Scientist: The target is an HU family DNA-binding protein from Thermoleophilia.

Target sequence: MSSRPRSGCSSSVRGPARAPPRARAPHVPRPPAVLVSPRPSWTRIGKQTQEEERVTKAEVVDQVAAEADLSKNDAGEAVDAVLKVIEDALARGGEVNFTGFGKFTVAERGARQGVNPQTGEKIQISASKVPRFSAGSALKKSVKS

Starting binder: SRKEFLKILANIFATAIPILEDMAKNTKNPKEKKRYERIIKILRRTLKKVDEKIEELDKENHQ

Computed backbone of the complex, before any changes:
């Protein structure tokens, strides 16, 4: 019977007894957000991509607070709550109908059969689900055609 | 108009409240349940303020 090797546990590992290097590297600090310079004037030309007039969530909250005479904190929590309701209802396959504004639904692109034009065989195109917003008549009138 | 905007806002909050109540009832996470209940209280206060503002605007238009 051959002798079996011992467990290879060697305790002679001495590692790094050296003094640690300085713990700090003078890495580049994170630049402040304002370090980005204004864009050159040629990128401000609005003829091709004029989407700089988008309203942000923070601006929506400010306007809701002003119009409804609410604190910004209360308006912000209300806006967040509405968005959460919509997200969760659609995730469960439900709908949210805001009378006078529109409704949020889940639309389904139906499964259908296609035809391979080379072989004539039928192929299956699977169904998918997408969120959809359908504007109410009052909102459509506000958006002039 | 400002009044029509407030009416839409009131309807949005009034629609959201029962949905949130259902989510609070069905959640198994007690921290999320407390969060939903706090939000419901905020929406109810907010809806009341919006309704009061609508009534103020209706009284101004009466004259």
């Amino acid at each position: 019977m051959s002798s079996r090797p011992r467990s290879g546990c060697s305790s002679s590992v001495r590692g790094p007894a050296r003094a640690p290097p300085r713990a700090r590297a003078p890495h580049v600090p994170r630049p402040p957000a304002v370090l980005v310079s204004p864009r050159p004037s040629w990128t401000r030309i609005g003829k091709q991509t004029q989407e700089e007039e988008r309203v942000t969530k923070a601006e929506v909250v400010d306007q809701v607070a002003a119009e409804a005479d609410l604190s910004k904190n209360d308006a912000g929590e209300a806006v967040d709550a509405v968005l959460k309701v919509i997200e969760d209802a659609l995730a469960r396959g439900g709908e949210v109908n805001f009378t006078g504004f529109g409704k949020f639904t889940v639309a389904e692109r139906g499964a259908r059969q296609g035809v391979n034009p080379q072989t004539g065989e039928k192929i299956q195109i699977s169904a998918s689900k997408v969120p959809r917003f359908s504007a109410g008549s009052a909102l459509k009138k506000s958006v002039k055609s | 108009s400002r009044k029509e905007f407030l009416k839409i806002l009131a309807n949005i909050f009034a629609t959201a409240i029962p949905i949130l109540e259902d989510m609070a009832k069905n959640t198994k996470n007690p921290k999320e349940k407390k969060r939903y209940e706090r939000i419901i209280k905020i929406l109810r206060r907010t809806l009341k303020k919006v309704d009061e503002k609508i009534e103020e605007l209706d009284k101004e238009n009466h004259q």

Colleague: Every structure here, and every gain, loss or tie, is computed rather than measured.

Scientist: Does mutating binder Ala16 to Tyr and Tyr36 to Asp outperform the starting design?

Colleague: No, predicted binding is far worse. Ala16 lies against target Val85, while Tyr36 grazes target Lys84 and Asp88. The mutant cannot be placed reliably, so crowding by the new ring is only a guess.

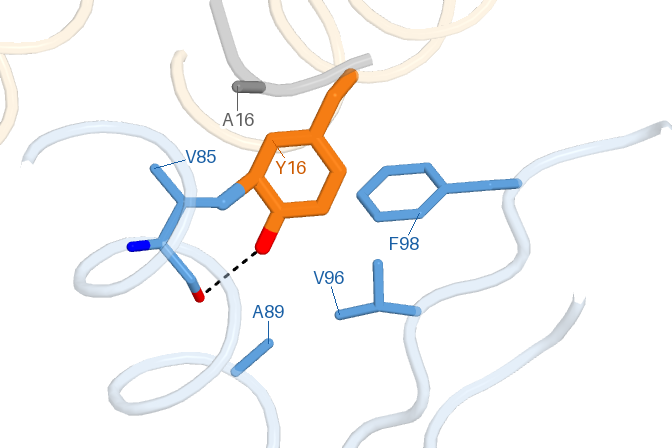
Ala16 to Tyr, with the old side chain gray, the new one orange, and target Val85, Ala89, Val96 and Phe98 blue. Only one of the repeated predictions is pictured each time, with dashes for its possible hydrogen bonds; only those that persist from model to model count as bonds in the text.

Scientist: Would Ile8 to Leu with Ile12 to Val make a stronger or weaker candidate?

Colleague: Neither; predicted binding is equivalent. Position 8 still meets target Phe101, and position 12 target Val82 and Phe98, so these similar hydrophobic residues seem tolerated. The starting design stays.

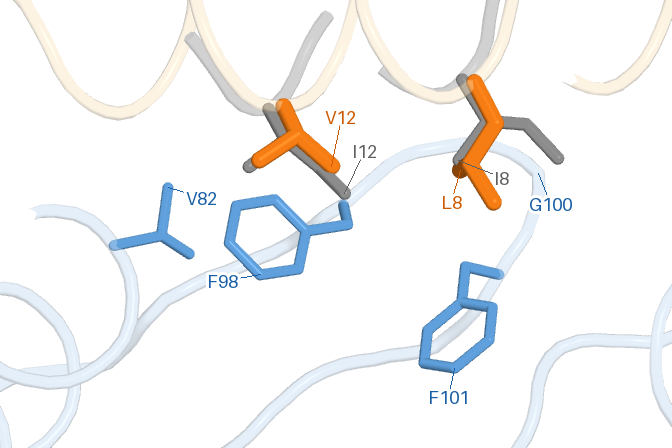
Ile8 to Leu and Ile12 to Val, with target Val82, Phe98 and Phe101.

Scientist: Should Arg2 to Asn, Phe5 to Tyr and Leu6 to Glu keep, gain or lose binding?

Colleague: They are expected to lose binding. The original residues sit by target Glu67, which the new glutamate might repel, though the mutant's placement is uncertain.

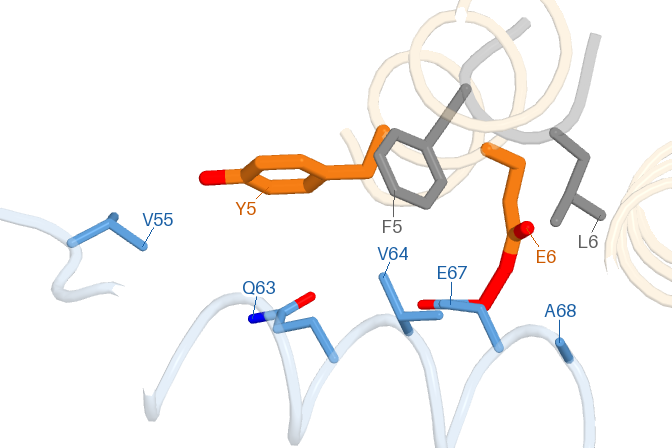
Phe5 to Tyr and Leu6 to Glu, with target Val64, Glu67 and Ala68.

Scientist: Imagine changing only Leu9 to Val and Thr15 to Ala. How would affinity compare?

Colleague: Predicted affinity is lower. Ala15 still meets target Phe98, but the shorter Val9 no longer reaches target Val64. Binder Asn11 also loses its hydrogen bond to the backbone of target Thr99.

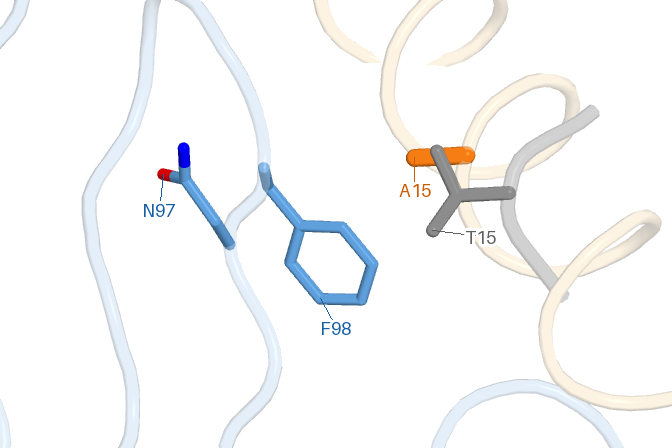
Thr15 to Ala, with target Asn97 and Phe98.

Scientist: How do Thr15 to Trp, Tyr36 to Phe and Val50 to Tyr alter the interaction?

Colleague: The modelled interaction is greatly diminished. Thr15 rests against target Phe98, where tryptophan may be too bulky, but no dependable structure emerges to show it.

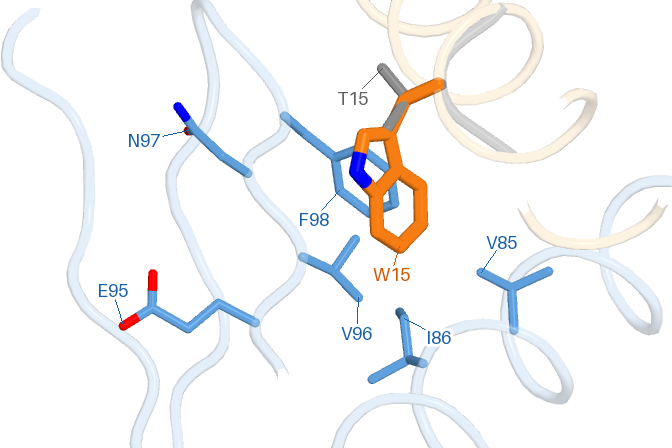
Thr15 to Trp, overlaid on the earlier design's pose, with target Val85, Val96 and Phe98.

Scientist: Rank Met23 to Trp with Ile39 to Asp against the running best.

Colleague: The mutant is predicted to bind far more strongly and becomes the running best. Met23 meets target Asp88, whereas Trp23 spreads across target Val85, Asp88, Ala89 and Arg92. Asp39 keeps contact with target Ala81, and binder Tyr36 gains a hydrogen bond to target Arg92. The broad ring plausibly buries more surface, though neither mutation is tested alone.

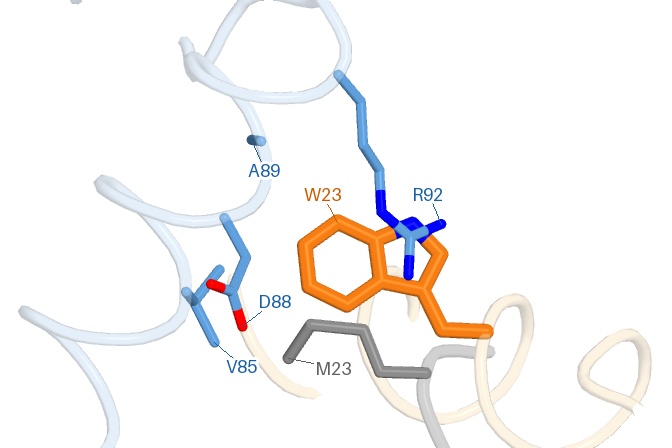
Met23 to Trp, with target Val85, Asp88, Ala89 and Arg92.

Scientist: Does Lys49 to Arg with Lys53 to Gln outperform that design?

Colleague: No, predicted binding is on par, and neither is kept. Position 49 stays against target Leu70 but loses its salt bridge to target Asp74. Gln53 settles against target Ala68 and Asp69, perhaps compensating.

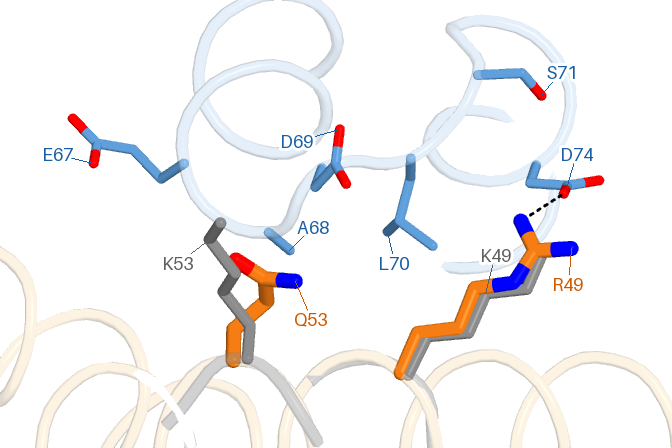
Lys49 to Arg and Lys53 to Gln, with target Ala68, Asp69, Leu70 and Asp74.

Scientist: Would Ala16 to Thr, Asn29 to Ser and Thr46 to Ala be stronger or weaker?

Colleague: Stronger, by prediction, and all three carry forward. Thr16 reaches target Val82 as well as Val85, suggesting that a small branched residue fills spare room. Loop position 29 stays off the target, while Ala46 loosens contact with target Ala78.

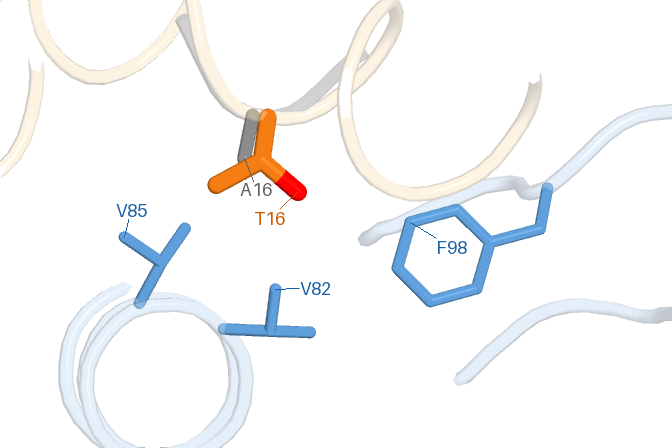
Ala16 to Thr, with target Val82, Val85 and Phe98.

Scientist: Should Leu20 to Thr with Lys53 to Tyr keep, gain or lose binding?

Colleague: A large loss is expected. Tyr53 leans on target Glu67, but Thr20 only brushes target Val85, probably leaving exposed a hydrophobic spot that leucine covers.

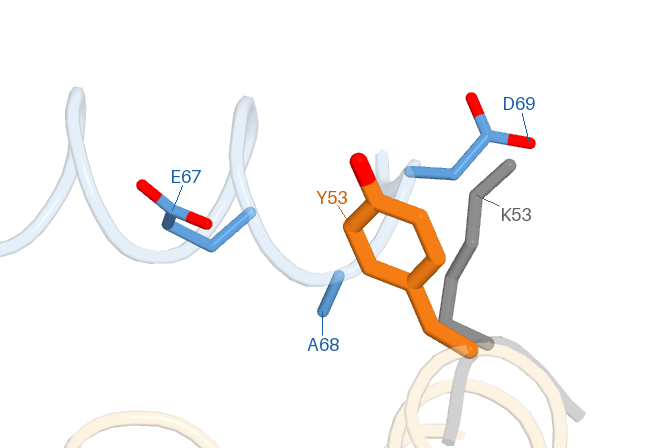
Lys53 to Tyr, with target Glu67, Ala68 and Asp69.

Scientist: Imagine Ile12 to Leu, Thr16 to Gln and Tyr36 to Gln. How would affinity compare?

Colleague: Computed affinity is far lower. Leu12 keeps target Phe98 but loses Val82, and Gln36 lacks tyrosine's hydrogen bond to target Arg92. Gln16 extends to target Phe98, though its polar amide may suit that hydrophobic patch poorly.

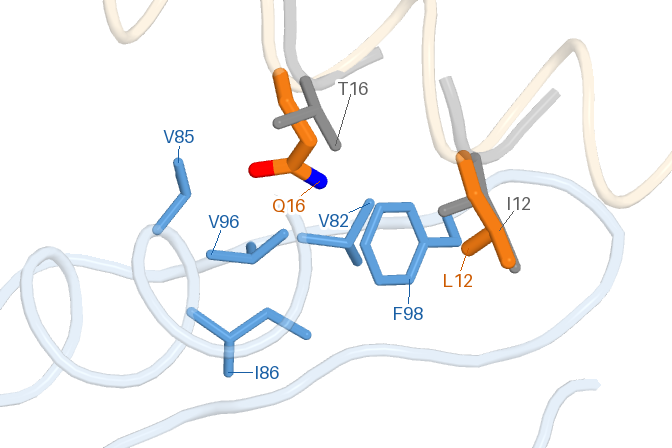
Ile12 to Leu and Thr16 to Gln, with target Val82, Val85 and Phe98.

Scientist: How do Leu6 to Phe and Ile8 to Trp alter the interaction?

Colleague: The predicted interaction is diminished. Trp8 reaches target Phe101, Ala138 and Leu139, and Phe6 keeps leucine's partners. However, binder Arg2 loses its hydrogen bond to the backbone of target Glu67, and binder Phe5 leaves target Gln63. Added bulk may displace the start of the binder's first helix.

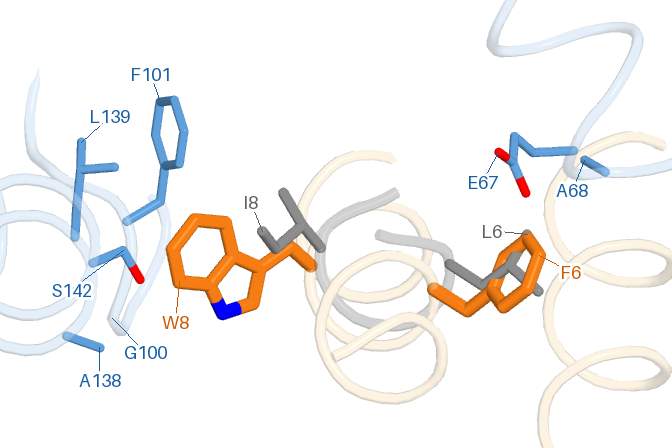
Leu6 to Phe and Ile8 to Trp, with target Glu67, Ala68, Phe101 and Leu139.

Scientist: Rank Ile12 to Pro, Arg35 to His and Asp39 to Ile against the running best.

Colleague: The running best is predicted to bind far more strongly. Pro12 retains contact with target Val82 and Phe98, but proline may distort the helix. His35 drops a salt bridge to target Asp88, and position 39 shifts from target Ala81 to Glu77.

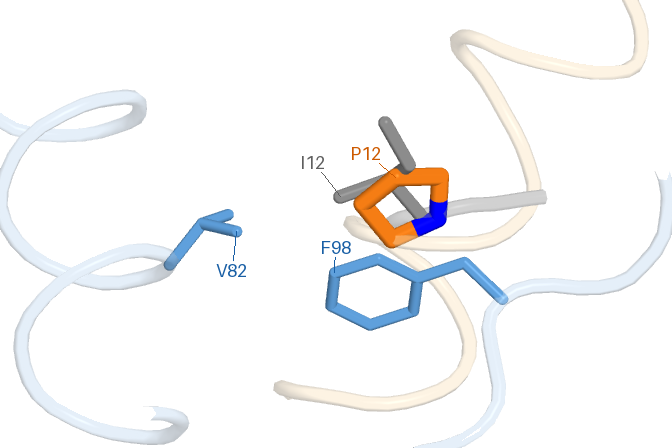
Ile12 to Pro, with target Val82 and Phe98.

Scientist: Do Trp23 to Tyr, Leu43 to Thr and Ala46 to Gly outperform the running best?

Colleague: No, predicted binding is worse. Tyr23 hydrogen-bonds to the backbone of target Ala89 but gives up target Val85. Thr43 loses target Ala78 and only skims Ala81, while Gly46 may destabilize the binder's second helix.

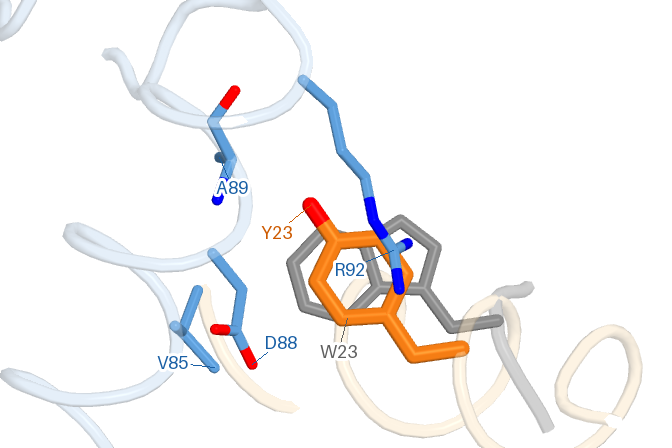
Trp23 to Tyr, with target Val85, Asp88, Ala89 and Arg92.

Scientist: Would Ile19 to Phe with Ala46 to Gly be stronger or weaker?

Colleague: Weaker, as modelled. Phe19 adds target Ala89 and Val96 to its Val85 contact, yet binder Asp39 approaches the like-charged target Glu77, and binder Arg2 loses its hydrogen bond. Gly46 hardly meets the target; its flexibility or the ring's bulk could be responsible.

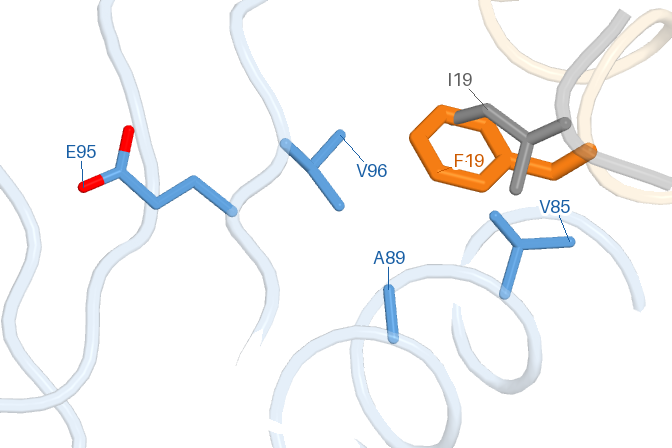
Ile19 to Phe, with target Val85, Ala89 and Val96.

Scientist: Should Leu6 to Phe with Asp39 to Glu keep, gain or lose binding?

Colleague: A loss is expected. Both positions keep their partners, but binder Arg2 and Phe5 lose the same contacts as in the earlier Phe6 mutant. That repetition suggests leucine fits better against target Glu67 and Ala68.

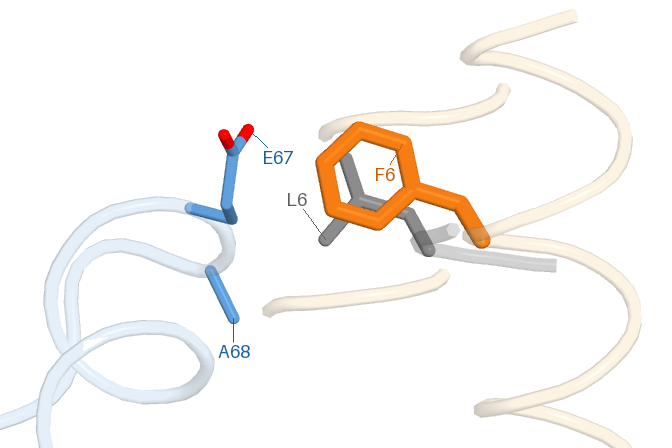
Leu6 to Phe, with target Glu67 and Ala68.

Scientist: Imagine Arg2 to Glu, Phe13 to Ala and Asp39 to Met. How would affinity compare?

Colleague: Predicted affinity is far lower. Arginine's salt bridge and hydrogen bond with target Glu67 give way to neighboring negative charges, and Ala13 cannot reach target Ala78 or Val82. Both probably hurt, although Met39 adds contact with target Lys84.

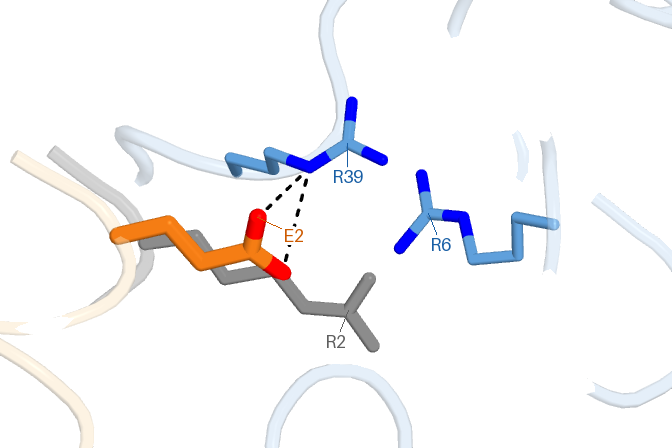
Arg2 to Glu, with the old binder overlaid on the new pose and target Arg6 and Arg39 drawn.

Scientist: How do Arg2 to Phe and Lys53 to Ile alter the interaction?

Colleague: The computed interaction is diminished. Ile53 gains contact with target Ala68, but Phe2 rests on target Glu67 without arginine's salt bridge or hydrogen bond. Binder Phe5 and Leu6 also shed contacts.

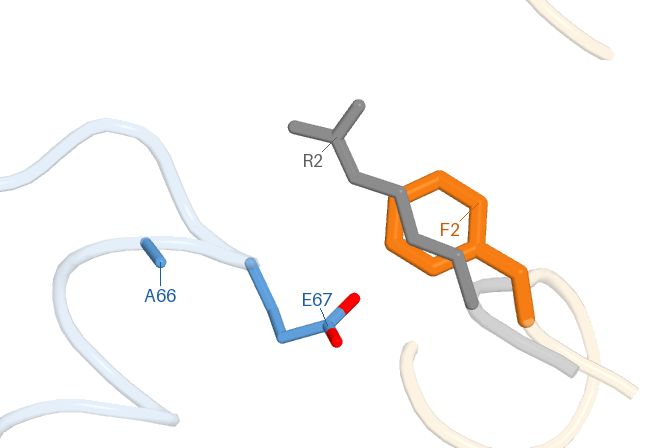
Arg2 to Phe, with target Ala66 and Glu67.

Scientist: Rank Glu4 to Ala with Lys53 to Ile against the running best.

Colleague: The mutant is predicted to bind more strongly, and both mutations are kept. Lys53 only grazes target Glu67 and Asp69, whereas Ile53 nestles against target Ala68, and binder Lys49 gains a salt bridge to target Asp69. Position 4 has no lasting contact either way, though alanine may steady the helix. This suggests that replacing Arg2 explains the previous mutant's decline.

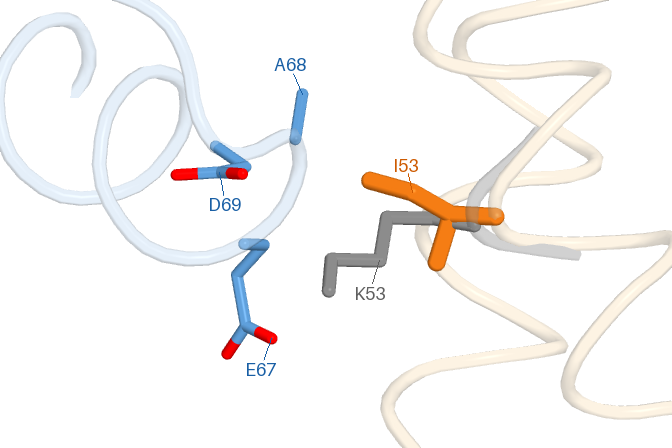
Lys53 to Ile, with target Glu67, Ala68 and Asp69.

Scientist: Which design is best overall?

Colleague: That one, predicted to bind far better than the start. It carries Glu4 to Ala, Ala16 to Thr, Met23 to Trp, Asn29 to Ser, Ile39 to Asp, Thr46 to Ala and Lys53 to Ile.

Final binder: SRKAFLKILANIFATTIPILEDWAKNTKSPKEKKRYERDIKILRRALKKVDEIIEELDKENHQ

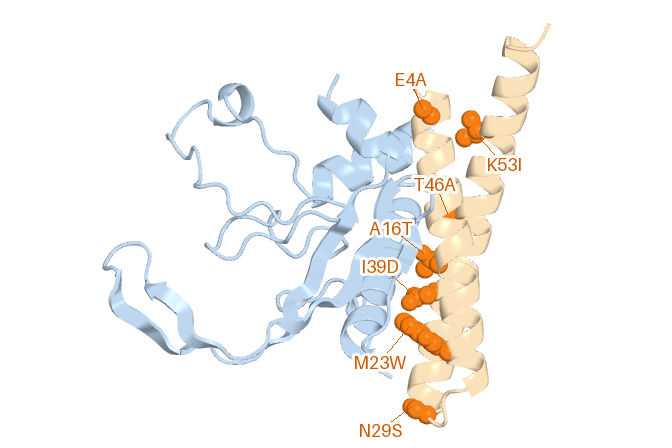
The final complex, with the target pale blue, the binder pale orange and side chains changed from the start as orange spheres.

Scientist: What does this target want from a binder?

Colleague: The predictions favor a largely hydrophobic face across two helices. Binder Phe5, Leu6 and Leu9 cover the region around target Val64 and Ala68. Binder Ile12, Phe13, Ile19, Leu20 and Leu43 cover target Ala78, Val82, Val85 and Phe98. Small residues suit binder positions 15 and 16, a broad aromatic ring suits 23, and isoleucine suits 53. Around the edges, binder Arg2 and Lys49 pair with target Glu67 and Asp69, and binder Tyr36 hydrogen-bonds to target Arg92.

Since the mutations come in groups, individual preferences are inferences. Still, the predictions favor avoiding bulkier residues at binder positions 6, 15 and 16, shorter ones at 9, 13, 20 and 43, proline or glycine within the helices, and the loss of arginine at 2.